Substitutions in a nanobody designed against bacterial acyl carrier protein

The starting design is a nanobody that sets all three of its binding loops, the CDRs, against an acidic, largely helical face of bacterial acyl carrier protein. Every structure and outcome here is computed, with no laboratory measurement of affinity to support it.

Target sequence: MDVLETVKEIIAEELMLDEDEVTAEATFDDLGADSLDIVEIVMAFEDEFDVEIPDEDAEEIQTVQDAVDYINDLL

Starting nanobody: EVKLVESGGGLVQPGGSLRLSCAASGSGSRLYVMGWYRQTPGKQRDLVADITRGGRTKYGDSVKGRFTISRDNTKNTVYLQMNSLKPEDTAVYYCYGRGFRGLEYWGQGTQVTVSS

Backbone model:
Amino acid sequence: MDVLETVKEIIAEELMLDEDEVTAEATFDDLGADSLDIVEIVMAFEDEFDVEIPDEDAEEIQTVQDAVDYINDLL
Amino acid sequence: EVKLVESGGGLVQPGGSLRLSCAASGSGSRLYVMGWYRQTPGKQRDLVADITRGGRTKYGDSVKGRFTISRDNTKNTVYLQMNSLKPEDTAVYYCYGRGFRGLEYWGQGTQVTVSS
Repeated sequence: MDVLETVKEIIAEELMLDEDEVTAEATFDDLGADSLDIVEIVMAFEDEFDVEIPDEDAEEIQTVQDAVDYINDLL
Repeated sequence: EVKLVESGGGLVQPGGSLRLSCAASGSGSRLYVMGWYRQTPGKQRDLVADITRGGRTKYGDSVKGRFTISRDNTKNTVYLQMNSLKPEDTAVYYCYGRGFRGLEYWGQGTQVTVSS
């Protein structure tokens, strides 16, 4: 499973972006996500990867790479 | 900054039990994974067990069914209950914590010796 590629696909779909626009270094703010978008993206991560992401951890995820590193640590 | 303080190691007979504790001081709430690694001379540190803030656990194959990891998020403290100890469990046990953007902390290590 390529966690980075899957994370990029989910973010691109949720924000209606091309995958090329979703870089590892980008913040969700850089990509134009509002707070509701972020909640939906985190829920999509939980569903796709079969993990639970506590609010405290979700609040610390700022970049695409943060999400990838977090998910990899759980898997 | 985070400091990991370990306790509970020692000498025990085969078949015995020990309980390790590790408290994270300072910004310990930033650690989304806490756990334990162990190291014998001449080898790399191996995962014993870890636990996430949400309660998801991982165990090394050699300790499954014998060791139990738990975590008290209000105290930022992780515990390792070690049952049915074997001589091959003899090692230095290190508390470990991991956070976002490369945050990583290690305890000083505590010796566990399982010997007749």

Residues are numbered sequentially along each chain, not by an antibody scheme. In CDR1, Tyr32 rests against the target's Tyr70 and Asp73. In CDR2, Thr52, Arg56 and Lys58 gather around the target's C-terminal end, while Arg53 pairs with its Asp57. CDR3 brings Arg98 and Arg101 to other acidic residues and places Phe100 against the target's Ile61 and Tyr70. Each variant is made from, and compared with, the current lead, which at first is this design.

What happens when the binder's Phe100 is changed to Leu? The ring touches Asp57, Glu60, Ile61, Asp66 and Tyr70 on the target. The substitution is predicted to weaken binding greatly, and the starting design remains the current lead. No reliable binding arrangement emerges, perhaps because leucine, though hydrophobic, cannot cover the same patch as a broad, flat ring.

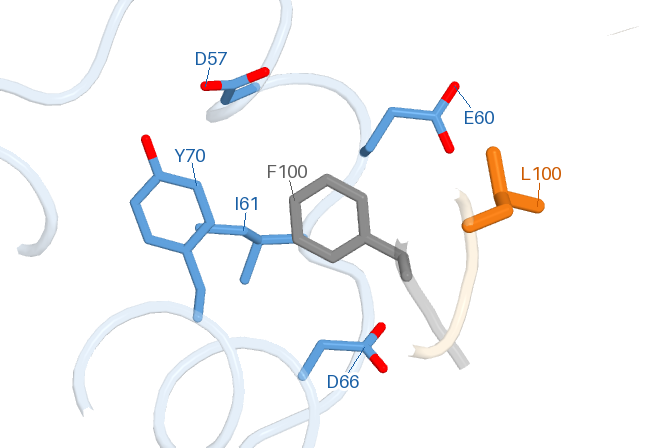
Phe100 to Leu, overlaid on the earlier pose, with the old side chain gray, the new one orange and target residues Asp57, Glu60, Ile61, Asp66 and Tyr70 blue. In every panel, a dashed line is a polar contact in that particular model; some don't hold up in repeat predictions, and the text doesn't count them.

How does Arg53 to Gly fare? This CDR2 arginine lies along the target's Pro54, Glu56 and Asp57, forming a salt bridge with the last. Glycine is expected to reduce affinity sharply and is not kept. The variant cannot be placed with confidence; losing the side chain presumably costs both packing and charge pairing.

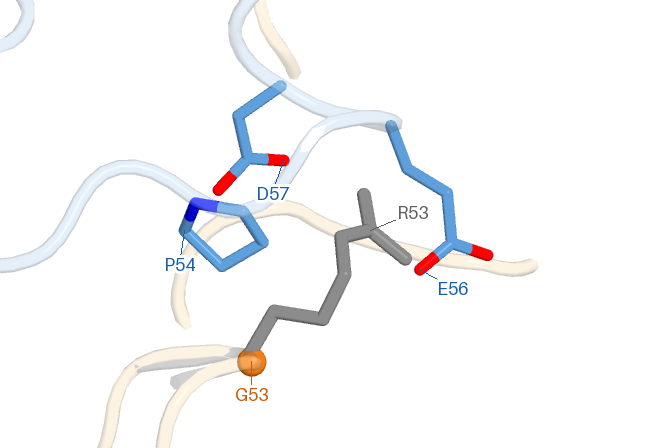
Arg53 to Gly, overlaid on the earlier pose beside target Pro54, Glu56 and Asp57.

What does Arg98 to Lys do in CDR3? The arginine leans on the target's Asp73 and forms a salt bridge with it. This change is predicted to stabilize the complex, and the variant becomes the current lead. Lysine makes the same contacts, so they do not explain the gain.

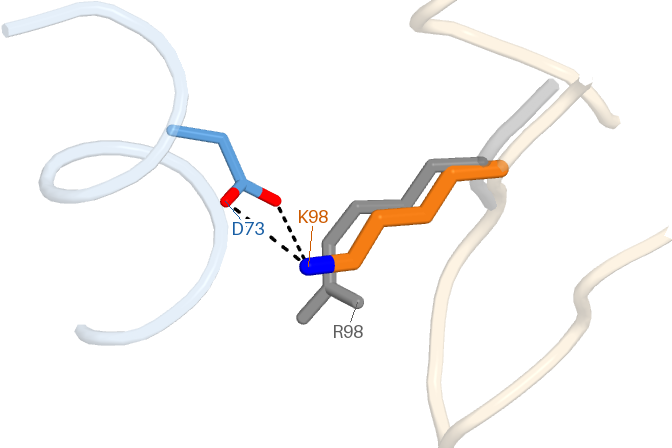
Arg98 to Lys beside target Asp73.

With Lys98 in place, what comes of Arg56 to Ile? In the current lead, this CDR2 arginine hydrogen-bonds to the target backbone at Asp73 and Leu74. Isoleucine is predicted to destabilize the complex severely and is set aside. Its contacts are uncertain, but a hydrocarbon side chain cannot donate those bonds, which may account for the loss.

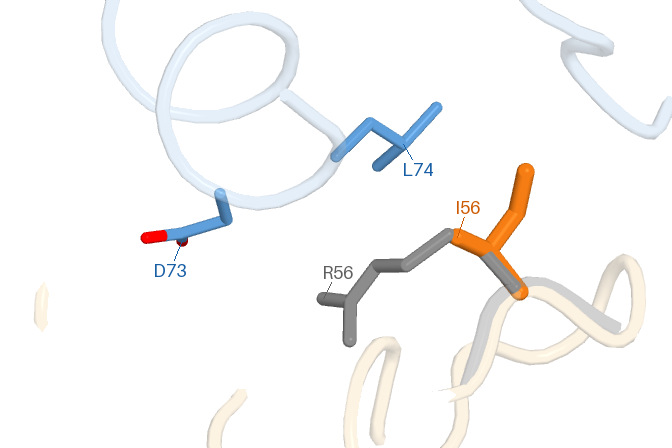
Arg56 to Ile, overlaid on the earlier pose near target Asp73 and Leu74.

What about Arg53 to Pro, at the contact with the target's Pro54, Glu56 and Asp57? Binding is predicted to weaken greatly, so arginine stays. No dependable pose is found. Proline removes the positive charge facing Asp57 and might also distort the loop.

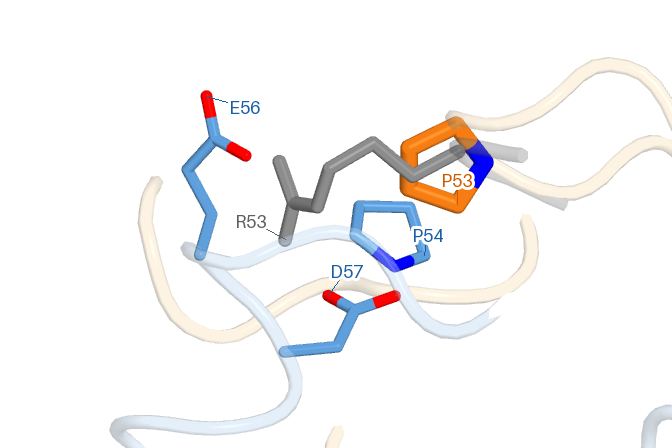
Arg53 to Pro, overlaid on the earlier pose with target Pro54, Glu56 and Asp57.

And Arg53 to Tyr, which puts an aromatic ring where arginine pairs with the target's Asp57? It is expected to reduce affinity steeply and is dropped. The bound position is unclear, but the result suggests that bulk cannot stand in for the salt bridge.

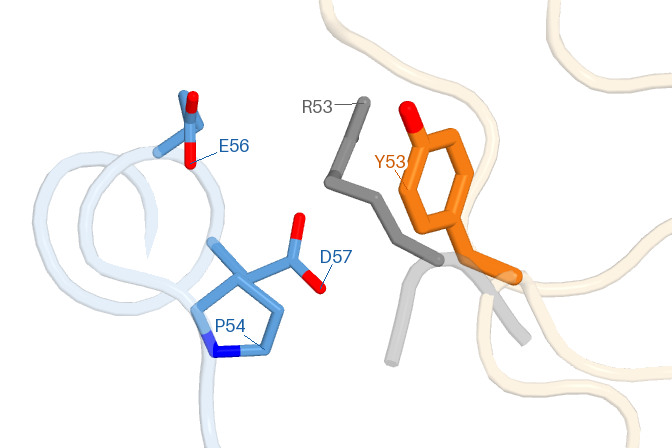
Arg53 to Tyr near target Pro54, Glu56 and Asp57.

How does the complex respond to Arg56 to Asn? A shorter polar group replaces the arginine bonded to the target backbone at Asp73 and Leu74. This is predicted to destabilize the complex greatly, leaving the current lead unchanged. Asparagine touches the target's Val51 and Leu74 and hydrogen-bonds to its Glu52 backbone. Elsewhere, the binder's Lys58 loses its bond to target Leu75, and its Arg101 no longer packs against target Asp66. The new contacts apparently do not repay these losses.

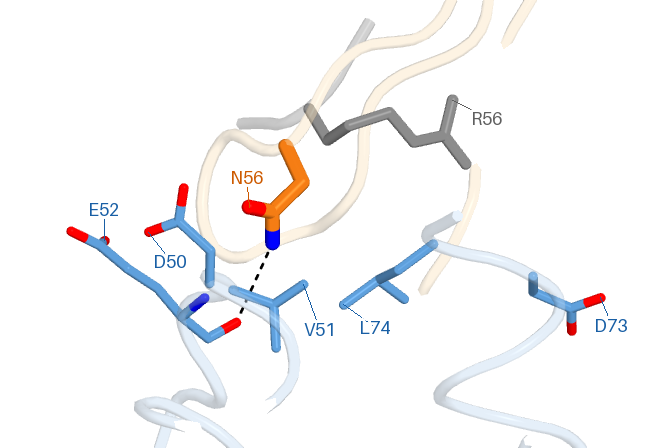
Arg56 to Asn among target Asp50, Val51, Glu52, Asp73 and Leu74.

What is the effect of Arg101 to Ser? This CDR3 arginine forms salt bridges with the target's Glu60 and Asp66, hydrogen-bonds to the Glu60 backbone and rests against Asp66. Serine is predicted to weaken binding drastically and is not adopted. The variant has no convincing placement, probably because a short, neutral side chain cannot link the two acids.

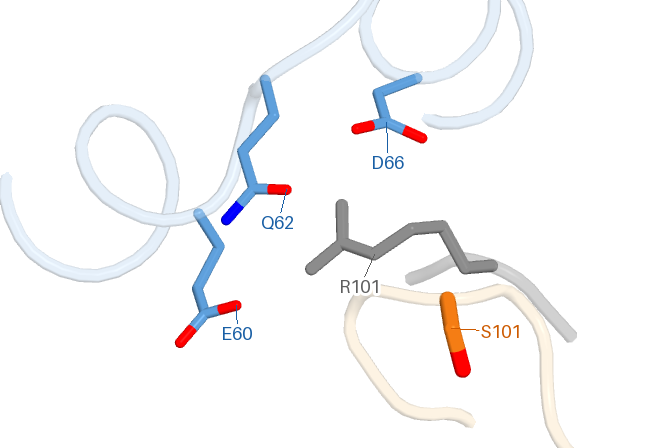
Arg101 to Ser, overlaid on the earlier pose near target Glu60, Gln62 and Asp66.

What follows from Tyr32 to His in CDR1? The tyrosine packs against the target's Tyr70 and Asp73 and hydrogen-bonds to the latter. The substitution is expected to reduce affinity greatly, so tyrosine remains. Histidine retains those contacts, although the binder's Arg101 loses its packing against target Asp66. The contacts alone hardly explain so large a drop.

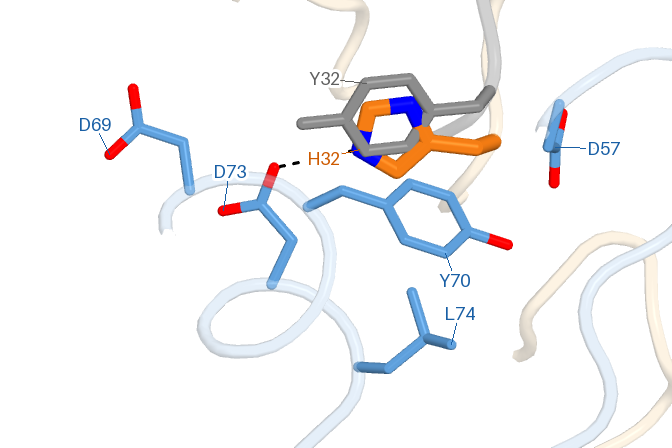
Tyr32 to His with target Asp57, Asp69, Tyr70, Asp73 and Leu74.

How does Tyr32 to Val affect that contact with the target's Tyr70 and Asp73? Valine is predicted to destabilize the complex severely and is discarded. There is no trustworthy pose to inspect, but its side chain offers no hydrogen bond and is probably too short to match the ring's packing.

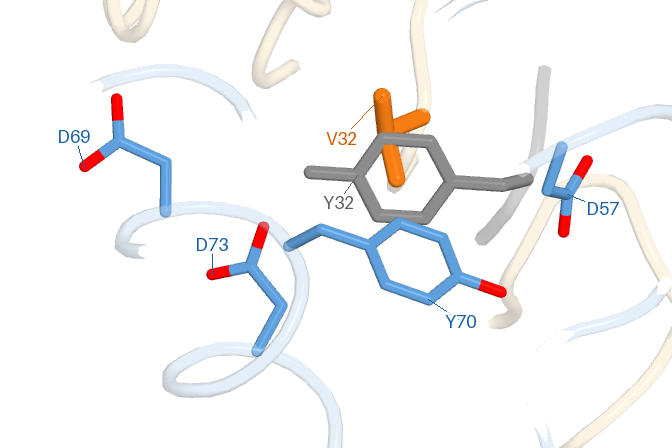
Tyr32 to Val near target Asp57, Asp69, Tyr70 and Asp73.

What if the binder's Arg101, paired with target Glu60 and Asp66, changes to Asn? Predicted binding weakens by a wide margin, and the current lead stands. The arrangement is unresolved; a small amide likely lacks both the reach and the charge this site favors.

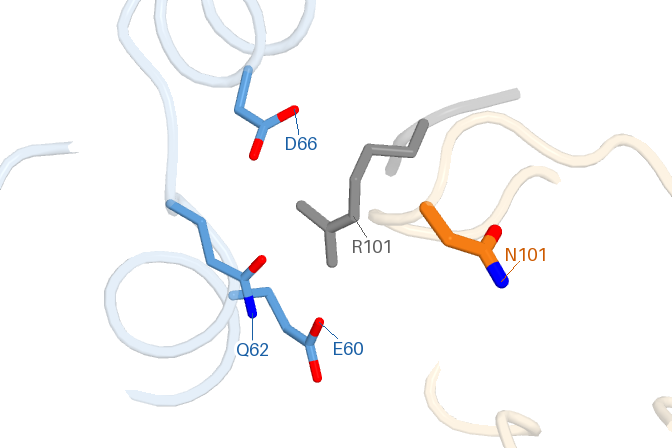
Arg101 to Asn, overlaid on the earlier pose beside target Glu60, Gln62 and Asp66.

How does Lys58 to Arg turn out? In the current lead, this CDR2 lysine hydrogen-bonds to the backbone of Leu75, the target's last residue. The exchange is expected to reduce affinity sharply and is not carried forward. No secure pose results. Since the charge is preserved, the larger guanidinium group may simply fit poorly here.

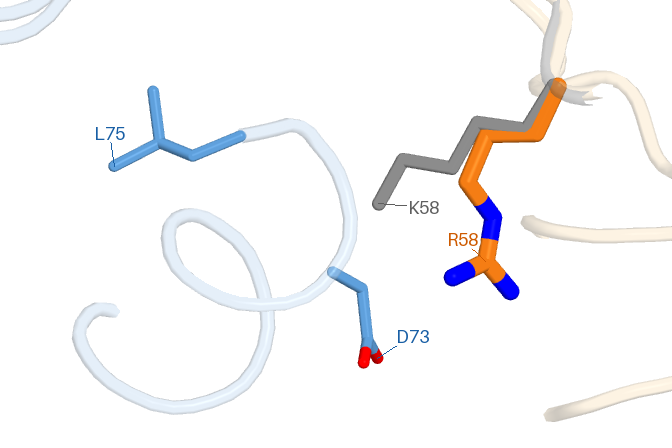
Lys58 to Arg, overlaid on the earlier pose with target Asp73 and Leu75.

What does Tyr32 to Leu bring? It exchanges the ring lying against the target's Tyr70 and Asp73 for a branched hydrocarbon. The substitution is predicted to weaken binding greatly and is rejected. The new contacts cannot be assigned reliably, but hydrophobicity alone seems insufficient at this position.

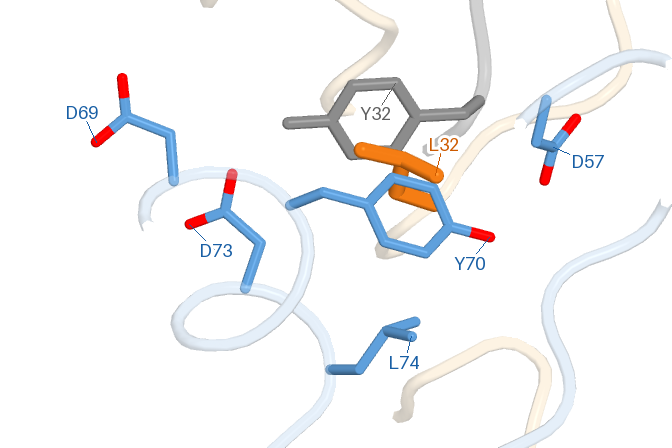
Tyr32 to Leu among target Asp57, Asp69, Tyr70, Asp73 and Leu74.

What happens with Arg101 to Lys, opposite the target's Glu60 and Asp66? Lysine is predicted to destabilize the complex greatly, so arginine is retained. The variant's placement is doubtful despite its unchanged charge. A single amino group may be unable to engage two acids and a backbone carbonyl as arginine's forked tip does.

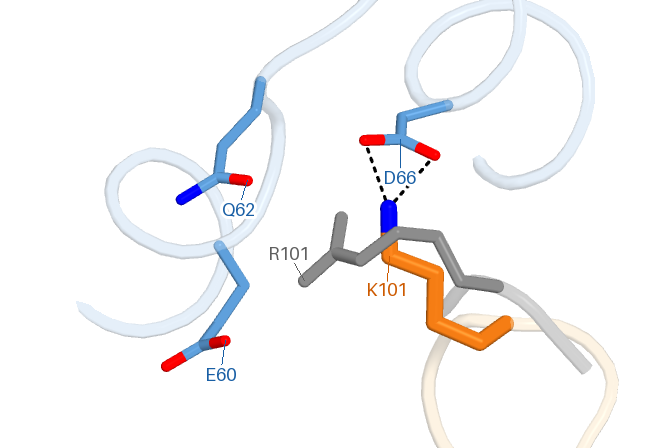
Arg101 to Lys near target Glu60, Gln62 and Asp66.

Where does Arg53 to His leave the design? It puts an imidazole in place of the side chain running along the target's Pro54, Glu56 and Asp57. A large reduction in affinity is expected, and the current lead holds. No clear binding mode appears. Histidine is shorter and mostly uncharged at neutral pH, so it probably cannot maintain the salt bridge.

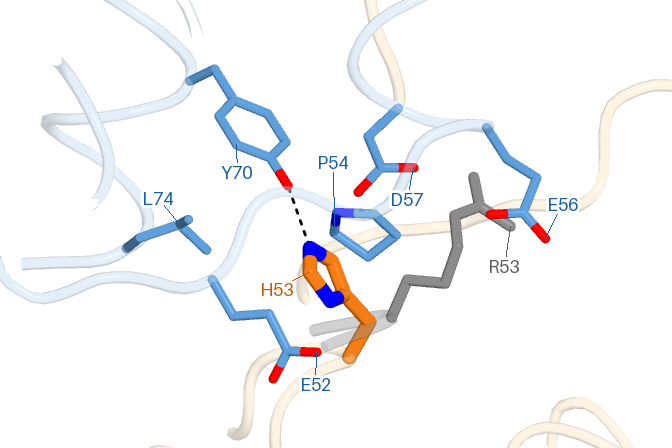
Arg53 to His with target Glu52, Pro54, Glu56, Asp57, Tyr70 and Leu74.

What of Arg101 to Gln, where arginine bridges the target's Glu60 and Asp66? Glutamine is predicted to weaken binding severely and is left out. The pose is uncertain, but a neutral amide, even on a longer stem than asparagine's, seems a poor partner for two carboxylates.

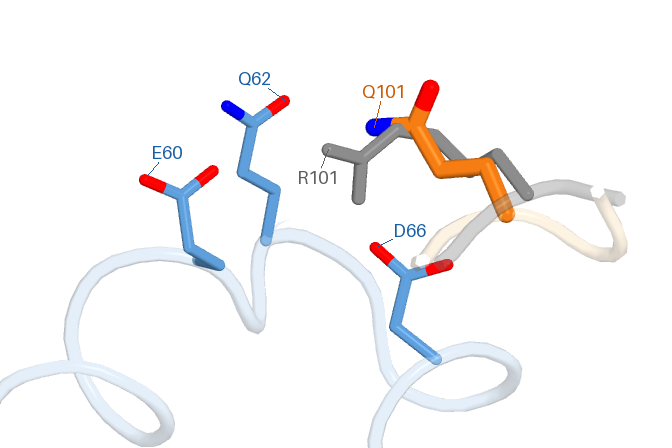
Arg101 to Gln beside target Glu60, Gln62 and Asp66.

How does Thr52 to Leu fare? This CDR2 threonine touches the target's Leu74. The substitution is expected to enhance affinity, and the variant becomes the current lead. Leucine keeps that contact and also reaches the target's Tyr70 and Asp73. In addition, the binder's Val33 now meets target Asp73, and its Arg101 meets target Gln62. The larger nonpolar side chain probably fills the space beside Tyr70 and Leu74 more completely.

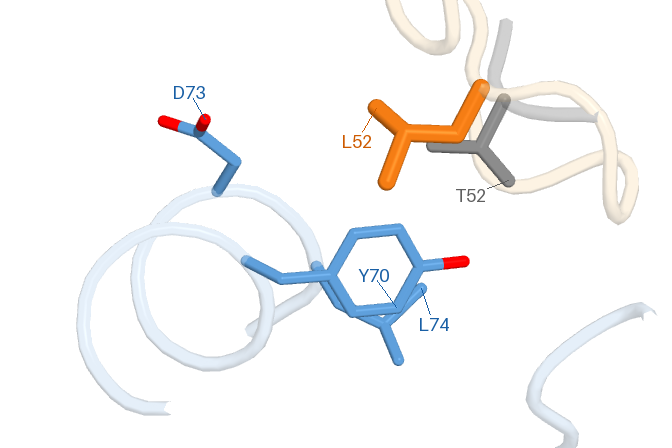
Thr52 to Leu beside target Tyr70, Asp73 and Leu74.

The best design overall combines Arg98 to Lys with Thr52 to Leu. Together they are predicted to strengthen binding greatly over the start, although the modelled interface is only moderately certain.

Final nanobody: EVKLVESGGGLVQPGGSLRLSCAASGSGSRLYVMGWYRQTPGKQRDLVADILRGGRTKYGDSVKGRFTISRDNTKNTVYLQMNSLKPEDTAVYYCYGKGFRGLEYWGQGTQVTVSS

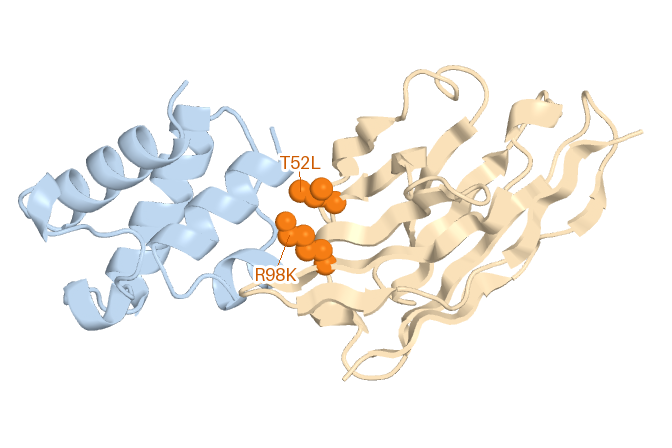
The whole final complex, with the target pale blue, the binder pale orange and the side chains that differ from the start as orange spheres.

What does this target want from a binder? The predictions favor positive side chains facing its acids, along with aromatic and nonpolar packing around its Tyr70 and Leu74. On the binder, that means arginine at 53 for target Asp57, arginine at 101 for target Glu60 and Asp66, and lysine at 98 for target Asp73. The binder's Arg56 and Lys58 supply hydrogen bonds to the target's C-terminal backbone, while Tyr32, Phe100 and Leu52 provide the packing.

The predictions disfavor neutral replacements for the arginines at 53, 56 and 101, and smaller side chains in place of the rings at 32 and 100. They also argue against treating lysine and arginine as interchangeable: the modelled preference is for lysine at 58 and 98, but for arginine at 101.